Nanobody recognition of the PUA domain of rat NIP7

An arginine projects from a strand of the PUA domain of rat NIP7, a protein of 60S ribosome subunit biogenesis. Its long, positively charged side chain sits among tryptophan, methionine and acidic residues, at the site for which this nanobody is designed. Nothing here has been assayed: the structures and all effects on binding are predictions of a model.

Target sequence: KYKVWIKPGAEQSFLYGNHVLKSGLGRITENTSQYQGVVVYSMADVPLGFGVAAKSTQDCRKVDPMAIVVFHQADIG

Starting nanobody: QVQLVESGGGSVQAGGSLRLSCAASGKTSSIELMGWFRQAPGKEREGVAALIVAFREKYYADSVKGRFTVSLDNAKNTVYLQMNSLKPEDTALYYCAAALVVYLRPLNRDYYDYWGQGTQVTVSA

Predicted structure:
């Protein structure tokens, strides 16, 4: 139900097990709460794995580009 | 890091058409949302149309649905607003805007990071 889409430049890093930074965030579902489980997608709408929202949707707007917005849990790579 | 330049504005009689262009330059690969906004004298800037680049999802204000069409030319990093059946109430300064992340309501001006300087559209009765 809750989804995060990450930019092409962040895909390889996520597939290596790294967390997603704000600078790699492309789209996020409305009203995602902090610590909500999310499915992580590419901007081509391809599922990449699972994560946990490090920030709520609203807080993602406020953080700097280097802040973590999704904690990595698992991936298909 | 992103520069936006609008063009195509002008004067037209009611019922006429205009096509606005917005050329994006700089770090354009980071753009995920392109929008058109307008501001008439004495009014707040309002969303007109928007396009989520990766998904080609299009959004329109109710006042322009069926008359305006937003489109994207990826090869030229240019977004267009085709405005048909223009009315005097469409008279405004039209702005192109871009965002690096898609959060919510694509017609909400608060979610856009970069703005052009605007192009005037005047529709006479």
């Amino acid at each position: 139900k809750y989804k995060v889409w990450i930019k092409p430049g962040a895909e390889q890093s996520f597939l290596y097990g790294n967390h997603v930074l704000k600078s790699g965030l492309g789209r996020i579902t409305e009203n995602t709460s902090q610590y909500q489980g999310v499915v992580v997608y590419s901007m081509a709408d391809v599922p990449l794995g699972f994560g946990v929202a490090a920030k709520s949707t609203q807080d993602c707007r406020k953080v700097d580009p280097m802040a973590i917005v999704v904690f990595h849990q698992a991936d298909i790579g | 890091q992103v520069q936006l330049v609008e063009s195509g504005g002008g004067s037209v009689q009611a019922g006429g058409s205009l096509r606005l262009s917005c050329a994006a330059s700089g770090k354009t690969s980071s753009i995920e949302l392109m929008g058109w906004f307008r501001q008439a004298p004495g009014k707040e800037r309002e969303g007109v149309a928007a396009l989520i680049v990766a998904f080609r999802e299009k959004y329109y204000a109710d006042s322009v649905k069926g008359r305006f069409t937003v489109s994207l030319d990826n090869a030229k990093n240019t977004v267009y607003l085709q405005m048909n059946s223009l009315k005097p109430e469409d008279t405004a300064l039209y702005y192109c805007a871009a965002a690096l992340v898609v959060y919510l309501r694509p017609l909400n001006r608060d979610y856009y990071d970069y703005w052009g300087q605007g192009t005037q559209v005047t529709v006479s009765a």

Numbering runs sequentially along each chain and follows no antibody scheme. The arginine is target R27. In the starting complex, the nanobody's CDR3 pairs with the backbone on either side of it, at G26 and I28, and reaches R61 on a helix. CDR2 covers target W5, M43 and D45, while CDR1 meets K7. Substitutions are always in the nanobody, and each mutant is made from and compared with the baseline, the best design so far.

For binding to the target, Y111→D in CDR3 is predicted to be beneficial. The tyrosine packs against target R61, whereas the aspartate forms a salt bridge with it, suggesting that this arginine prefers an opposite charge to a ring. Nearby, the nanobody's D110 loses its backbone hydrogen bond to R61, L104 shifts from target E30 to T29, and R105 comes close to the like-charged R61. The mutant becomes the baseline.

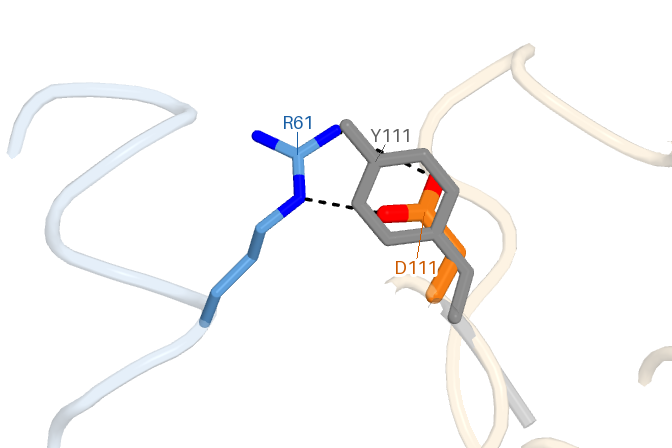
Y111→D beside target R61, with the old side chain in gray, the new one in orange and target residues in blue. Only one of the repeated predictions is pictured each time, with dashes for its possible hydrogen bonds; the description keeps to bonds found in a majority of the models.

With S29→F, F55→N and L100→D, the modelled grip on the target is looser than before. In CDR2, F55 lies across target W5, R27, M43 and D45, while the small, polar asparagine only grazes R27. Position 29 makes no lasting contact in either form, and position 100 keeps its backbone hydrogen bond to target K7. The missing ring is the likeliest cause, though it is not isolated. The baseline stands.

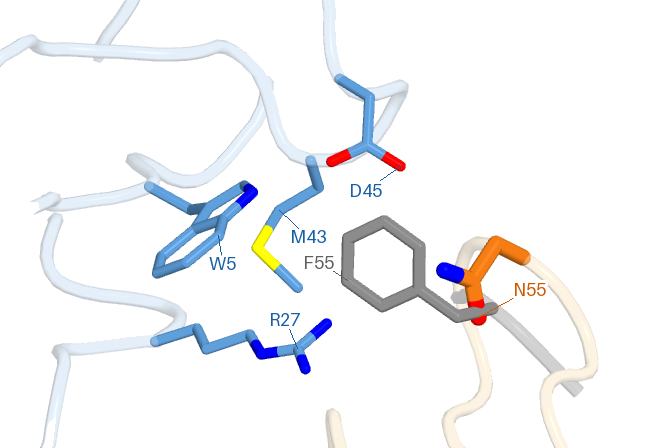
F55→N with target W5, R27, M43 and D45.

The next mutant combines S30→V, V102→Y and L104→E, and is computed to be a far tighter binder than the baseline. L104 only rests on target T29. The glutamate keeps that contact, packs and forms a salt bridge with R27, and hydrogen-bonds to the backbone of E30, while the nanobody's E57 gives up its own bridge to R27. Y102 retains the valine's backbone pairing with G26 and I28 and its packing on R27, now with an aromatic side chain. Position 30 still binds K7 through its backbone. An acid and a ring both suit arginine, but the credit cannot be divided here. All three substitutions enter the baseline.

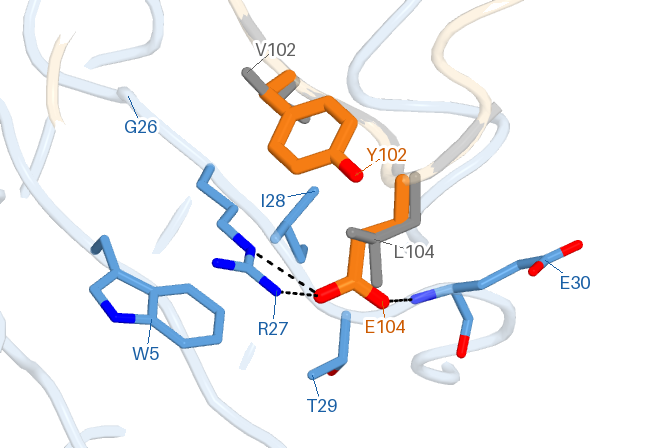
L104→E and V102→Y with target W5, G26, R27, I28, T29 and E30.

R105→K is expected to leave binding about as it is. The arginine lies near the positive charge of target R61, whereas the lysine packs on target E30 and forms a salt bridge with it. The contacts do not explain why this apparent improvement brings no gain. R105 stays.

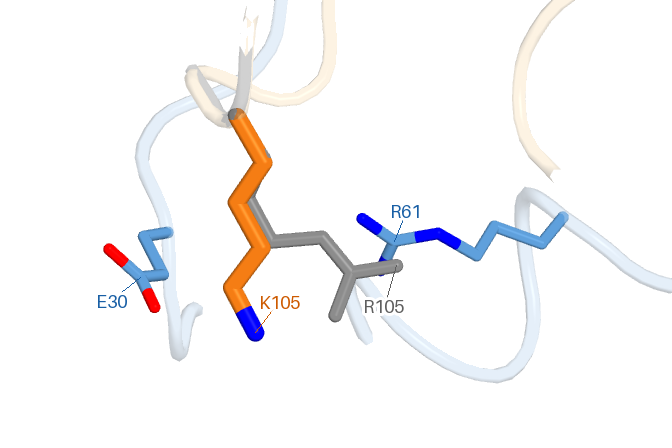
R105→K with target E30 and R61.

Together, A54→G, Y102→W and Y103→F are predicted to be detrimental. Glycine loses the alanine's packing on target M43. W102 keeps the tyrosine's contacts, and F103 still packs on I28, C60 and R61 but lacks the hydrogen bond that Y103 makes to the C60 backbone. Although R105 now packs on R61, F55 leaves W5 and R27, and the nanobody's E32 no longer packs on K7. The cost may lie in this wider loosening, and the mutant is set aside.

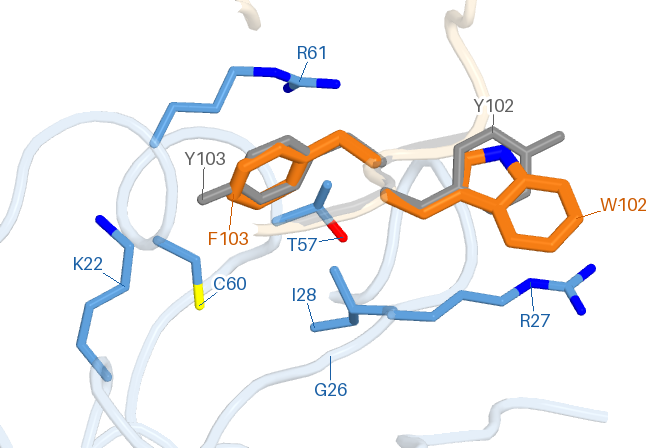
Y103→F and Y102→W with target K22, G26, R27, I28, T57, C60 and R61.

The mutant carrying F55→A, L100→Y and R105→P has a much looser predicted grip. Alanine scarcely reaches target D45 and abandons the rest of the phenylalanine's patch. Y100 preserves the backbone bond to K7, P105 packs on target E30, and E104 trades its hydrogen bond to E30 for backbone pairing with I28. Removal of the ring at 55 again accompanies a loss, though the rigid proline may contribute. None of these is kept.

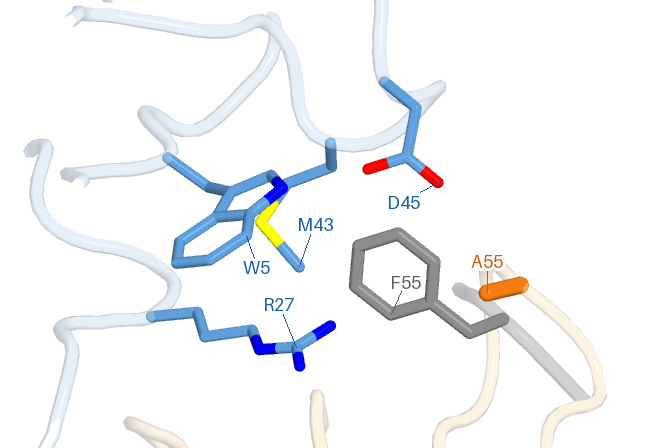
F55→A with target W5, R27, M43 and D45.

V101→I, Y103→F and R105→Q give a nanobody modelled to bind about as tightly as the baseline. Isoleucine extends the valine's packing from target L25 to K22, and glutamine replaces a like-charge encounter with hydrogen bonds to E30 and R61. F103 keeps its packing but loses the bond to C60. The hydroxyl of Y103 therefore seems dispensable, unless the other substitutions offset its loss. The baseline is unchanged.

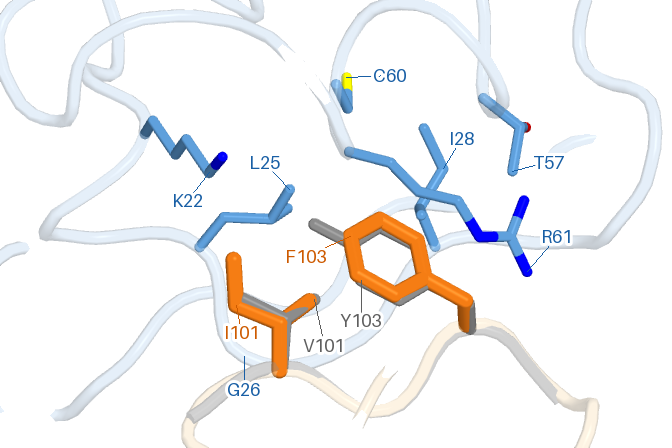
Y103→F and V101→I with target K22, L25, G26, I28, T57, C60 and R61.

F55→L, L100→I and Y103→N are expected to weaken binding greatly. The model finds no reliable placement for this mutant, so its contacts cannot be described. It lacks both the ring over target W5 and M43 and the ring against I28, C60 and R61, and either absence could be responsible. It is discarded.

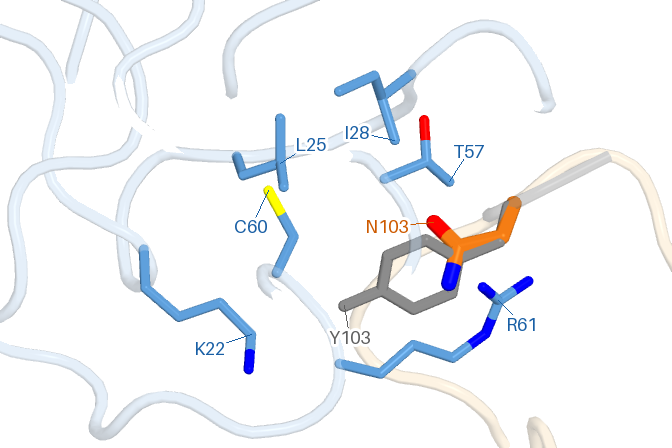
Y103→N, with the mutant laid onto the baseline's pose, beside target K22, L25, I28, T57, C60 and R61.

For binding, the combination of F55→Y, V101→T and Y102→D is computed to be detrimental. Y55 hydrogen-bonds to target D45 and the M43 backbone but no longer packs on W5, R27 or M43. T101 adds a hydrogen bond to the L25 backbone, and D102 adds a salt bridge to R27 while keeping the strand pairing. Polar groups must shed water to make such bonds, which may leave too little gain to replace the aromatic packing. The baseline is retained.

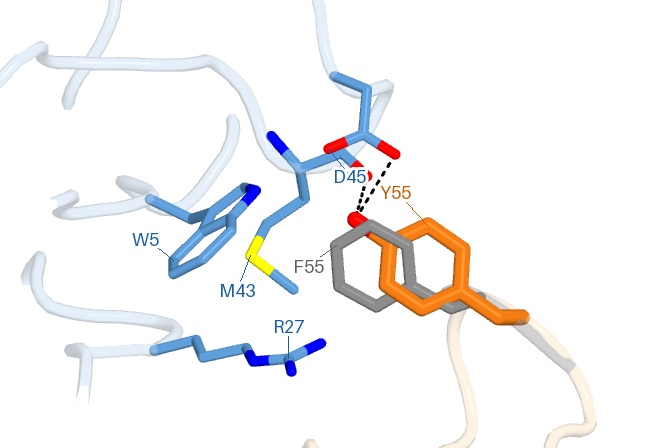
F55→Y with target W5, R27, M43 and D45.

After A54→D, Y102→K and Y103→W, the predicted hold on the target is far looser. D54 loses the contact with target M43. K102 puts a positive side chain against R27 and keeps the backbone pairing only with G26. W103 packs where the tyrosine did, without the bond to C60. F55 withdraws from W5, R27 and M43, and new contacts, L100 on target P65 and a salt bridge from D113 to target K22, apparently fail to compensate. These substitutions are dropped.

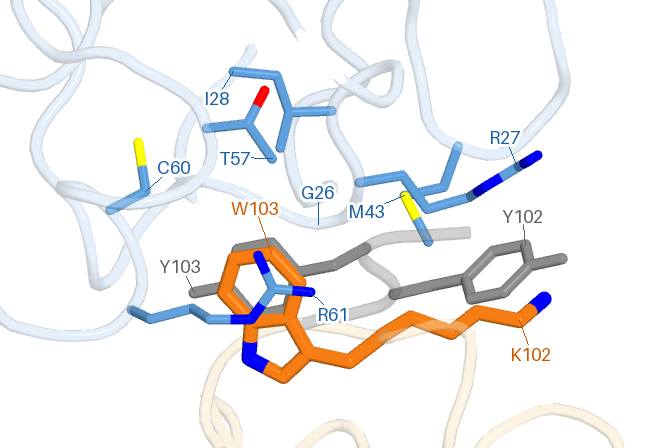
Y103→W and Y102→K with target G26, R27, I28, M43, T57, C60 and R61.

E104→G alone yields a looser binder than the baseline in the model. The salt bridge to target R27, the packing on R27 and T29 and the hydrogen bond to E30 give way to glancing contacts with I28 and E30. F55 also slips off R27, while Y103 touches T57. The glutamate appears to help hold the arginine, though glycine may also make the loop more flexible. E104 remains.

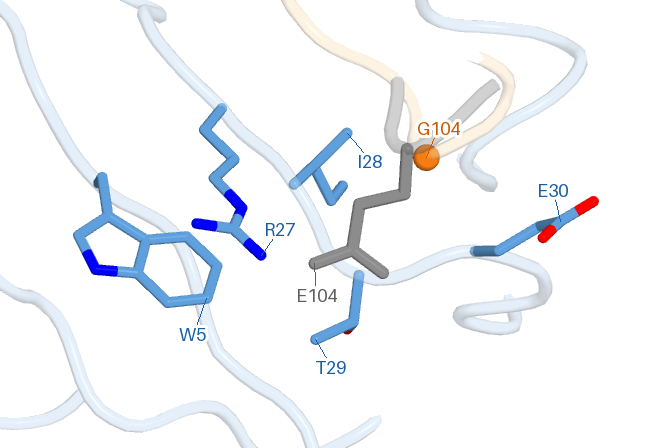
E104→G with target W5, R27, I28, T29 and E30.

Y103→D is expected to weaken binding severely. The tyrosine packs on target I28, C60 and R61, whereas the aspartate mutant has no dependable bound structure. Although R61 is nearby, a small acid seems no replacement for a ring on this partly nonpolar surface. Y103 is kept.

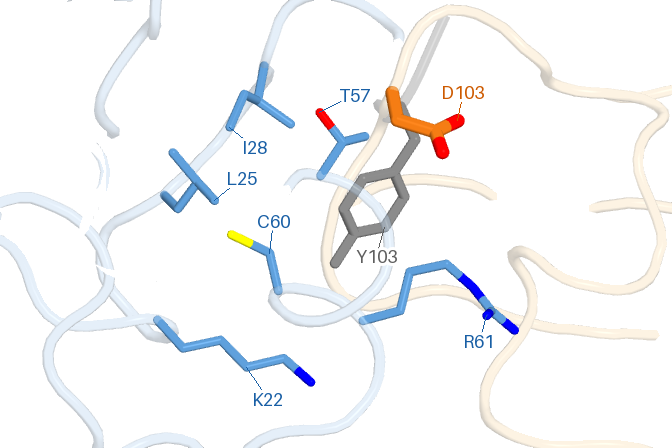
Y103→D with target K22, L25, I28, T57, C60 and R61.

For binding to the target, Y102→R is predicted to be strongly detrimental. The new arginine still packs on target R27, but brings like charges together and loses the backbone pairing with I28. Y103 gains contact with T57, while A54 leaves M43 and F55 leaves W5 and R27. The resemblance to the K102 mutant suggests that positive charge here unsettles both the strand pairing and CDR2. The tyrosine stays.

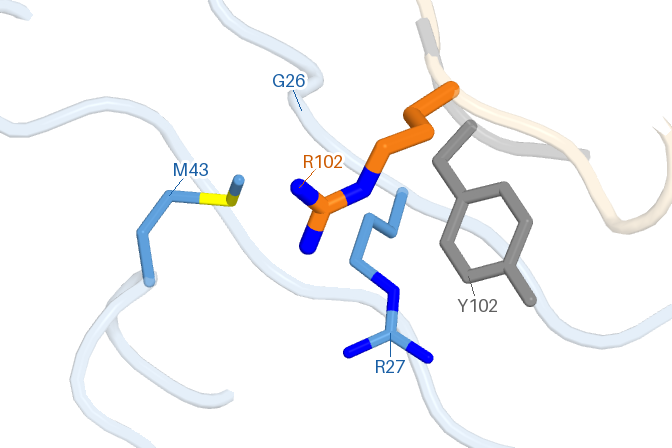
Y102→R with target G26, R27 and M43.

With V30→S, which restores the starting residue in CDR1, the computed grip is essentially no tighter or looser than before. Either residue bonds to target K7 through its backbone. The earlier large gain thus probably comes from Y102, E104 or both. V30 remains in the baseline.

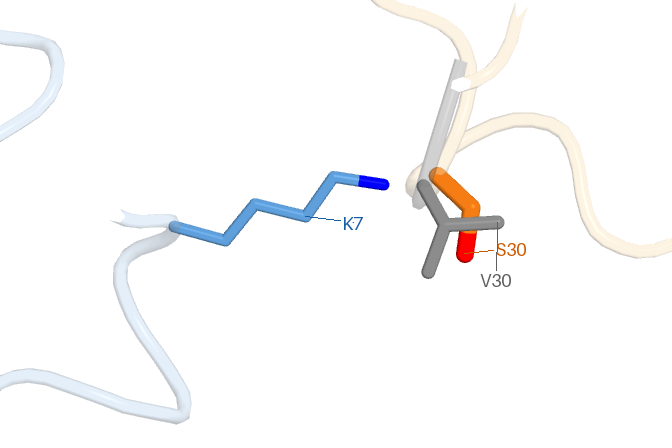
V30→S beside target K7.

L100→V in CDR3 gives a mutant predicted to bind about as tightly as the baseline. The hydrogen bond to target K7 belongs to the main chain and survives the shorter side chain. L100 is retained.

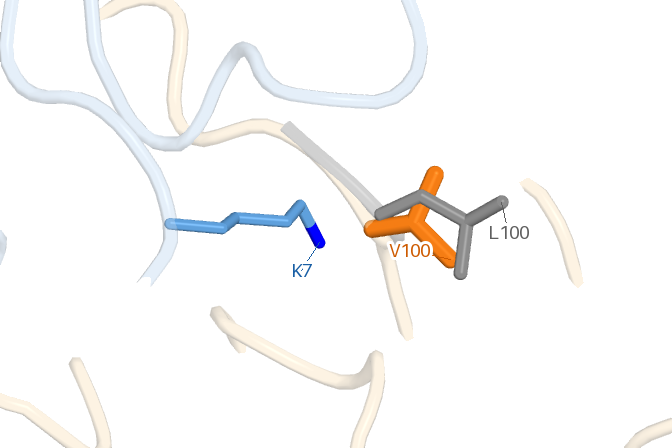
L100→V beside target K7.

E32→Y in CDR1 is expected to weaken binding sharply. The glutamate packs on target K7, G26 and M43 and forms a salt bridge with K7. Tyrosine packs on G26, R27 and M43 but leaves the lysine, and F55 loses R27 as Y103 gains T57. The lost charge pair, and perhaps competition between the rings for R27, would account for the result. E32 stays.

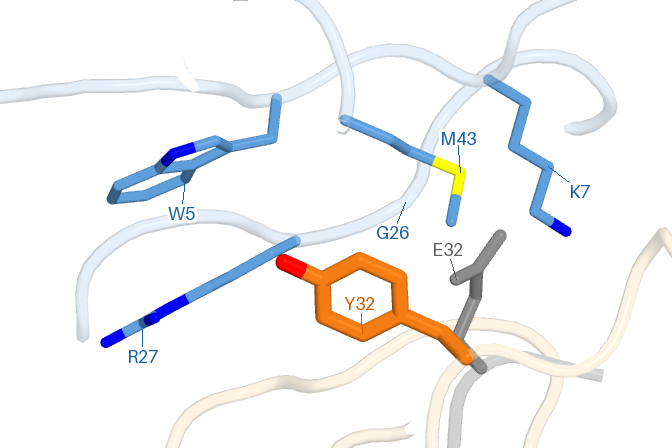
E32→Y with target W5, K7, G26, R27 and M43.

L100→A is predicted to be roughly neutral. The backbone bond to target K7 persists, and only the packing of the nanobody's E32 on G26 is lost. As with valine, the leucine side chain seems to add little. The baseline holds.

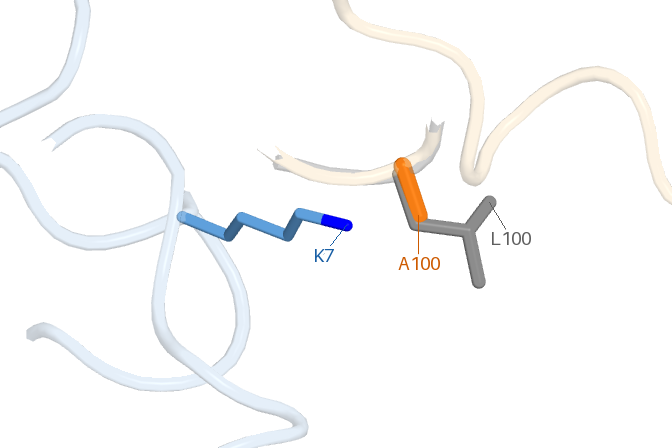
L100→A beside target K7.

The best design overall carries S30→V, V102→Y, L104→E and Y111→D. Its interface is modelled with confidence, and its predicted binding is far better than that of the starting nanobody.

Final nanobody: QVQLVESGGGSVQAGGSLRLSCAASGKTSVIELMGWFRQAPGKEREGVAALIVAFREKYYADSVKGRFTVSLDNAKNTVYLQMNSLKPEDTALYYCAAALVYYERPLNRDDYDYWGQGTQVTVSA

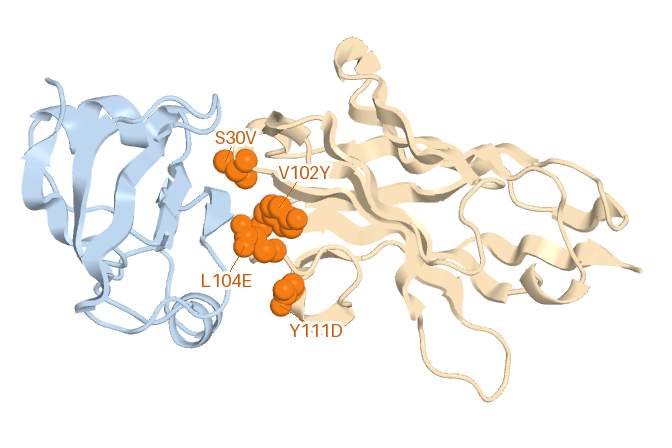
The final complex, with the target in pale blue, the nanobody in pale orange and the side chains that differ from the start as orange spheres.

The predictions favor a binder that meets the target's positive residues with acids: E32 for K7, E104 for R27 and D111 for R61. They also favor aromatic packing, with phenylalanine at 55 over W5, R27 and M43, tyrosine at 102 against R27, and tyrosine or perhaps phenylalanine at 103 against I28, C60 and R61. The backbone at 102 is best kept paired with G26 and I28, and alanine at 54 on M43, although that position is never varied alone. Positions 30 and 100 bind through the main chain and tolerate the small side chains tried, while 105 accepts lysine without gain. The changes to avoid are positive charge at 102, loss of the acid at 32 or 104, and small or polar replacements for the rings at 55 and 103. In these models, an added salt bridge or hydrogen bond is no guarantee of improvement, especially where it costs packing.